Designing a small binder for a glutaredoxin

How does a small protein grip a surface made mostly of loops? On this glutaredoxin from Pseudonocardiaceae, the site mixes nonpolar side chains with exposed backbone groups, whose bonds to water a binder may have to replace.

The target: MTRPSQGPARRIPVLRIYVAPGCAGCRAAVDLAAAVRRARPDQPVEVVDLGRDPGTTLPPGVVGTPAYRIGDEVVSLGNPEPAELLSRLDNACARDDDD

The 94-residue starting binder: KIHYNNFEPLSKKHLIEQIKEMKKEGKSADEIIKVVLAQYLIREGFSGEEIKRISIKEILKSKKARRLVKLVEKLEKENSEKILEEIWDVLEEN

Every structure and binding effect here is computed, not measured. Each step adds mutations to the working design, the best so far, and is judged against it.

Q: Is predicted binding impaired by E8P, L10F and G48S?

A: Yes, badly, and no reliable pose emerges. In the binder's opening loop, E8 pairs backbone to backbone with the target's T65, while L10 rests on target residues L58, V63 and G64. Proline lacks a backbone NH and phenylalanine needs more room, so either could be responsible. G48, in helix 3, only grazes the target.

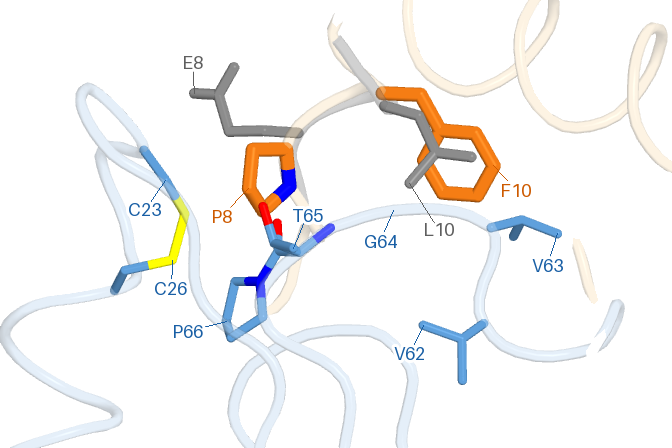
E8P and L10F overlaid on the earlier pose near C23 and V62 to P66, with old side chains gray, new ones orange and target residues blue. The close-ups each come from a single predicted structure, whose polar contacts are dashed; the description keeps to bonds found in a majority of the models.

Q: What do N5Y, E17L and Q39V do to predicted binding?

A: They impair it. In the loop, Y5 gains hydrogen bonds to the target's L77 and E84, and L17 in helix 1 meets its P54. But the pose shifts: binder F7 loses part of its packing, and V39 in helix 2 cannot make glutamine's hydrogen bond to the target's V63 backbone.

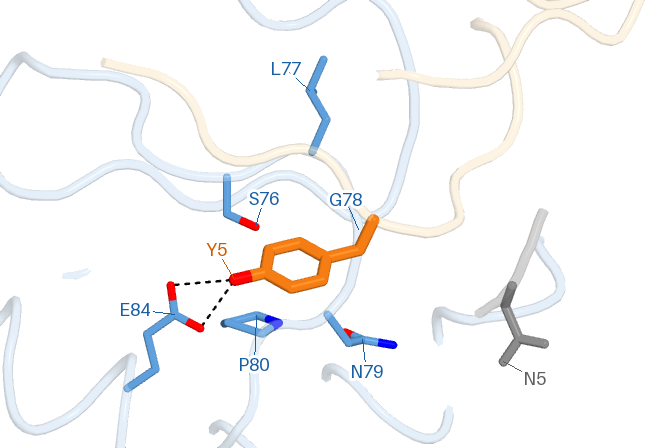
N5Y near target S76 to P80 and E84, with the old binder overlaid on the new pose.

Q: Do Q18I and G48W favor or disfavor modelled binding?

A: They strongly disfavor it. I18, in helix 1, still touches the target's L58 but gives up a hydrogen bond to its P59 backbone. W48 reaches target V74 and L77, yet the binder shifts and its H14 loses a bond to target L50.

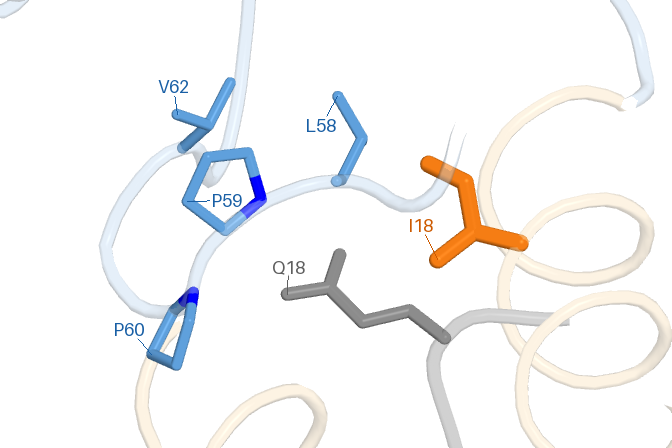
Q18I beside target L58, P59, P60 and V62.

Q: True or false: with Q18F, A29P and I42V, predicted binding stays about equal?

A: False; it is far worse, with no dependable pose. F18 replaces a hydrogen-bonding amide with a bulky ring. In helix 2, proline at the noncontacting position 29 could disturb the fold, and valine shortens a side chain near target V63.

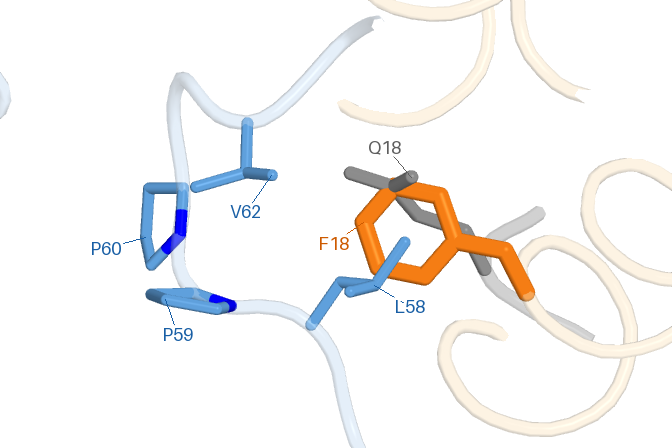
Q18F beside target L58, P59, P60 and V62.

Q: With E8M, L10Y and E17N, does the modelled binder hold on as well as before?

A: No, less well. M8 keeps glutamate's contacts, Y10 keeps leucine's and adds a hydrogen bond to the target's V62 backbone, and N17 meets its G55. Binder M22 loses target P60, but the contacts don't clearly explain the decline.

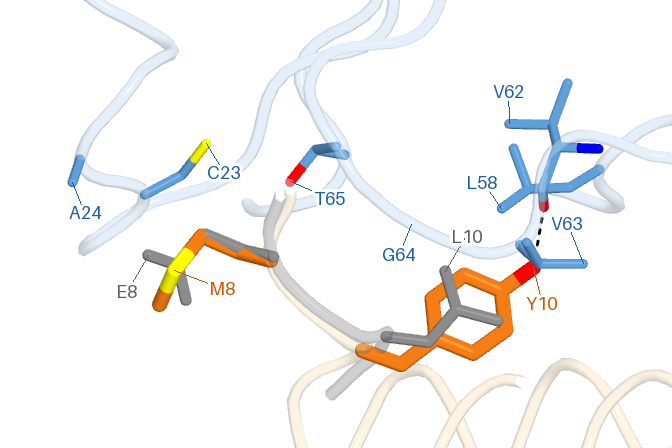
L10Y and E8M near target C23, L58 and V62 to T65.

Q: Can L10F, E17K and I42M out-bind the working design in the model?

A: No, they fall far short, and the pose is uncertain. Positions 17 and 42 only skim the target beforehand, whereas L10 is well seated. Every ring tried at 10 accompanies a loss, hinting at limited room.

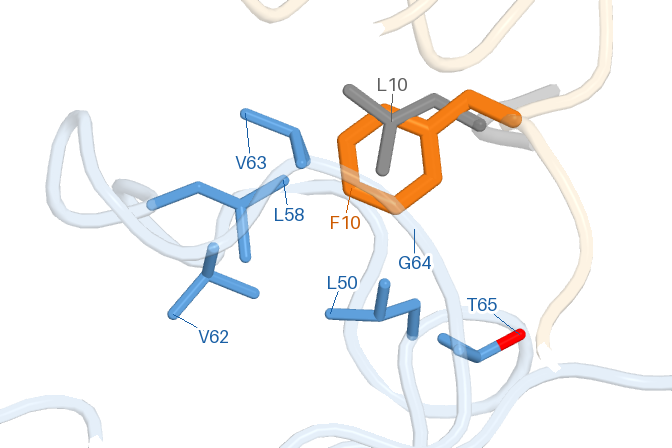
L10F near target L50, L58 and V62 to T65.

Q: Is predicted binding impaired by E8F, L10P and Q18F?

A: Yes, severely, leaving no trustworthy pose. Residues that touch the target's C23, V63 and L58 all change at once, and proline may also reshape the binder's loop.

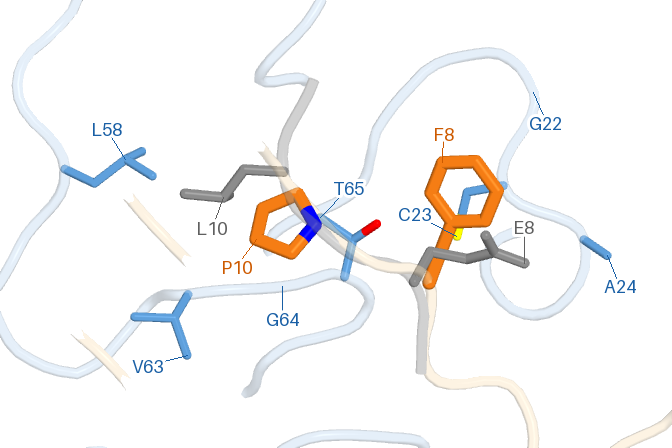
E8F and L10P near target C23, L58, V63 and T65.

Q: What do Q18F and A38G do to predicted binding?

A: They impair it greatly, and no clear pose forms. Glycine removes the methyl group resting on target V63 and may loosen helix 2, while F18 cannot offer glutamine's hydrogen bond.

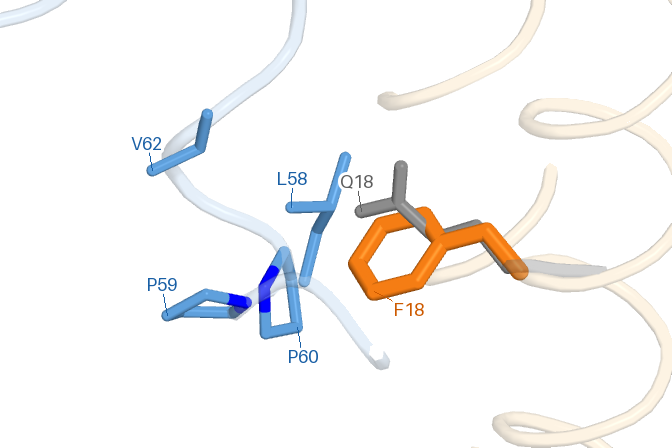
Q18F overlaid on the earlier pose beside target L58, P59, P60 and V62.

Q: Do Q18I, E21R and Q39K favor or disfavor modelled binding?

A: They heavily disfavor it; the binder cannot be placed reliably. Both glutamines that bond to the target's backbone are gone, and the charge reverses at helix 1 position 21, beside target T57.

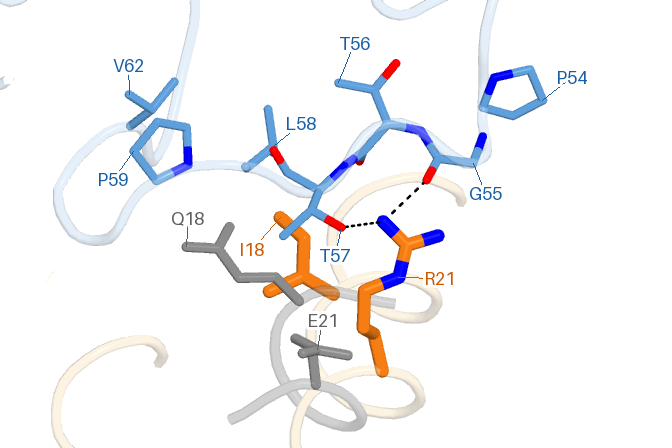
Q18I and E21R along target P54 to P59.

Q: True or false: with E8F, K13S and Q18L, predicted binding stays about equal?

A: False; it improves, and this becomes the working design. F8 keeps the backbone pairing with target T65 and covers G22 as well as C23. S13, in helix 1, hydrogen-bonds to the target's P54 backbone. L18 trades its predecessor's hydrogen bond for packing on target P60, perhaps fitting better than branched isoleucine or bulky phenylalanine. The credit cannot be divided among them.

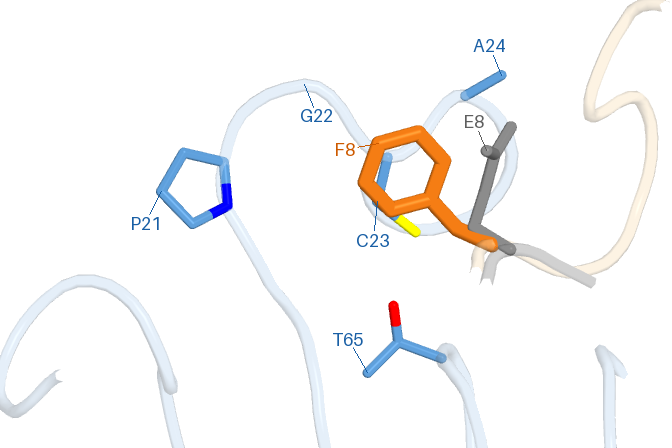
E8F near target P21 to A24 and T65.

Q: With F7P and F8E, does the modelled binder hold on as well as before?

A: Yes, and even better, so both are kept. P7 rests on the target's L77 and G78, a smaller patch than phenylalanine covered, and the restored E8 still pairs with T65. Binder V35 and I42 now settle against target V63. Proline may stiffen the loop or let helix 2 come closer.

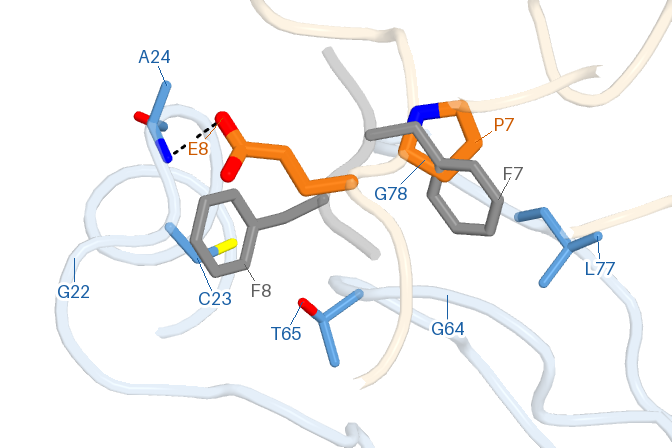
F7P and F8E near target C23, T65, L77 and G78.

Q: Can E8P, S13K and L41G out-bind the working design in the model?

A: No, they fall far short, without a credible pose. Neither S13 nor L41 has a lasting target contact in the working design, though glycine could weaken helix 2. Proline at 8 again probably disrupts the pairing with target T65.

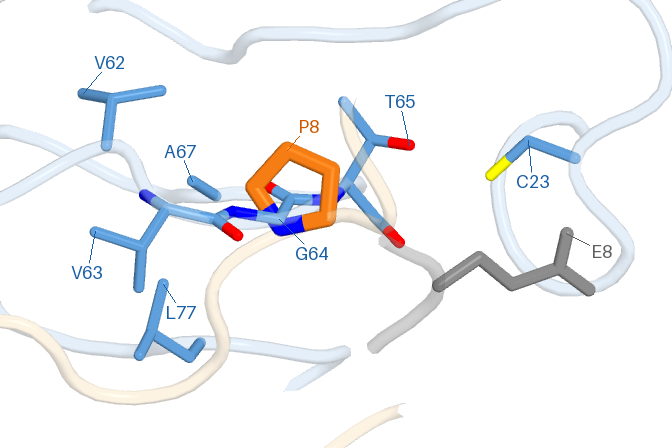
E8P overlaid on the earlier pose near target C23 and V62 to T65.

Q: Is predicted binding impaired by I2L, N6L and L18Q?

A: Not at all; it is enhanced, and all three carry forward. The restored Q18 exchanges nonpolar packing for hydrogen bonds to the target backbone at L58, P59 and V62. The loop leucines make little or no contact, but nearby binder Y4 now pairs with the backbone of target N79. Either set of bonds could explain the gain.

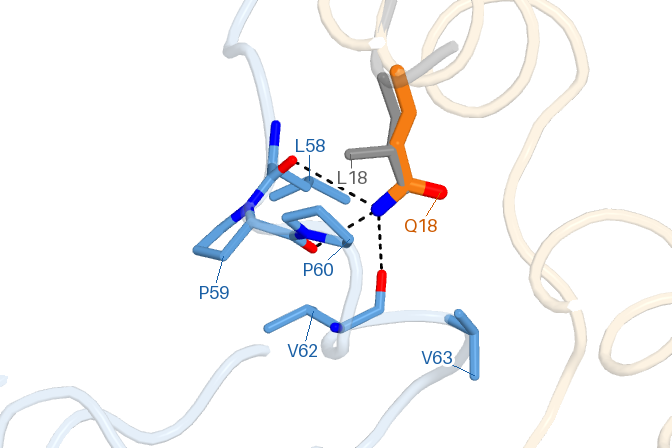
L18Q beside target L58, P59, P60, V62 and V63.

Q: What do S13K, Q39N and F46Y do to predicted binding?

A: They leave it about unchanged, and the working design stays. Position 13 only brushes target P54 either way, and loop position 46 makes no lasting contact. The shorter N39 loses the hydrogen bond to target V63, and binder H14 loses one to D53, so these bonds may be dispensable.

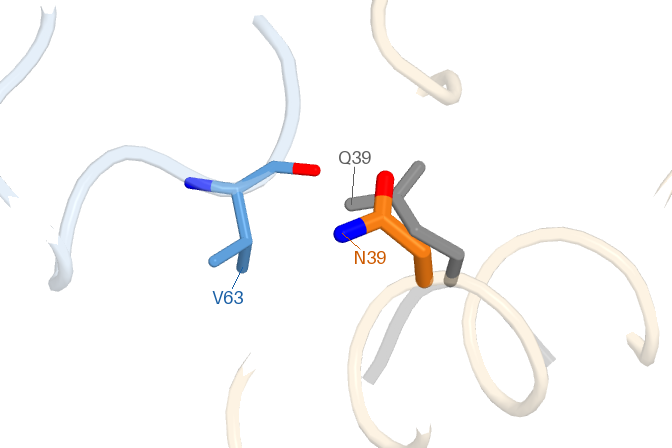
Q39N beside target V63.

Q: Do E8Y, H14V and A38V favor or disfavor modelled binding?

A: They strongly disfavor it. Y8 adds a hydrogen bond to target G22, and V38 still meets V63. In helix 1, however, V14 gives up histidine's bonds to the target's D53 and P54 backbone and most of its packing. Binder Q18 and Y4 lose bonds too. Losing histidine is a plausible cause, though it is not tested alone.

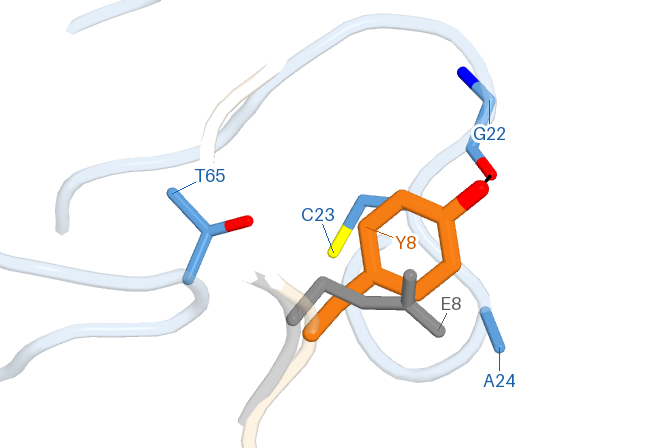
E8Y near target G22, C23, A24 and T65.

Q: True or false: with L15F and I42V, predicted binding stays about equal?

A: False; it is far worse, with no convincing pose. L15, in helix 1, has no lasting target contact, so a ring there may upset the binder's own packing. Valine at 42 may reach target V63 less well.

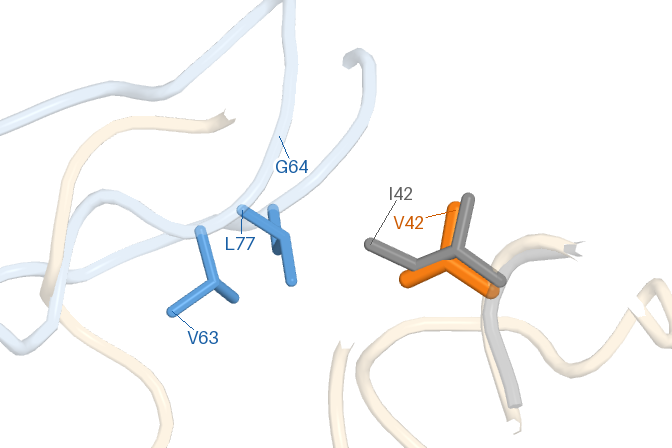
I42V overlaid on the earlier pose near target V63, G64 and L77.

The best design carries I2L, N6L, F7P and K13S. It is predicted to bind far better than the start, with a confidently modelled interface.

Its sequence: KLHYNLPEPLSKSHLIEQIKEMKKEGKSADEIIKVVLAQYLIREGFSGEEIKRISIKEILKSKKARRLVKLVEKLEKENSEKILEEIWDVLEEN

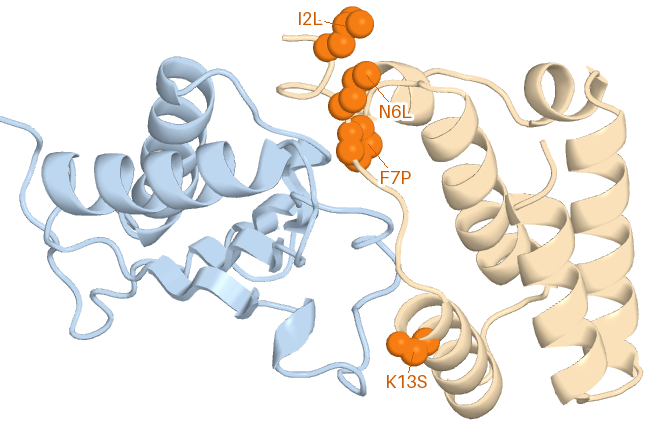
The final complex, with the target pale blue, the binder pale orange and side chains that differ from the start as orange spheres.

The predictions favor a binder that satisfies this target's exposed backbone. In the opening loop, Y4 pairs with target N79 and position 8 with T65; glutamate or phenylalanine can serve at 8. Compact P7 covers target L77. In helix 1, H14 both packs and hydrogen-bonds around target P54, while Q18 bonds to the stretch from L58 to V62, where leucine is also tolerated.

They also favor modest nonpolar side chains around target V63, supplied by L10, V35, A38 and I42, with M22 on target P60. They discourage proline at 8, rings at 10, isoleucine or phenylalanine at 18, valine at 14 and resizing 38 or 42, though each was tested only alongside other mutations. Added contacts alone do not ensure better predicted binding, especially when existing ones are lost.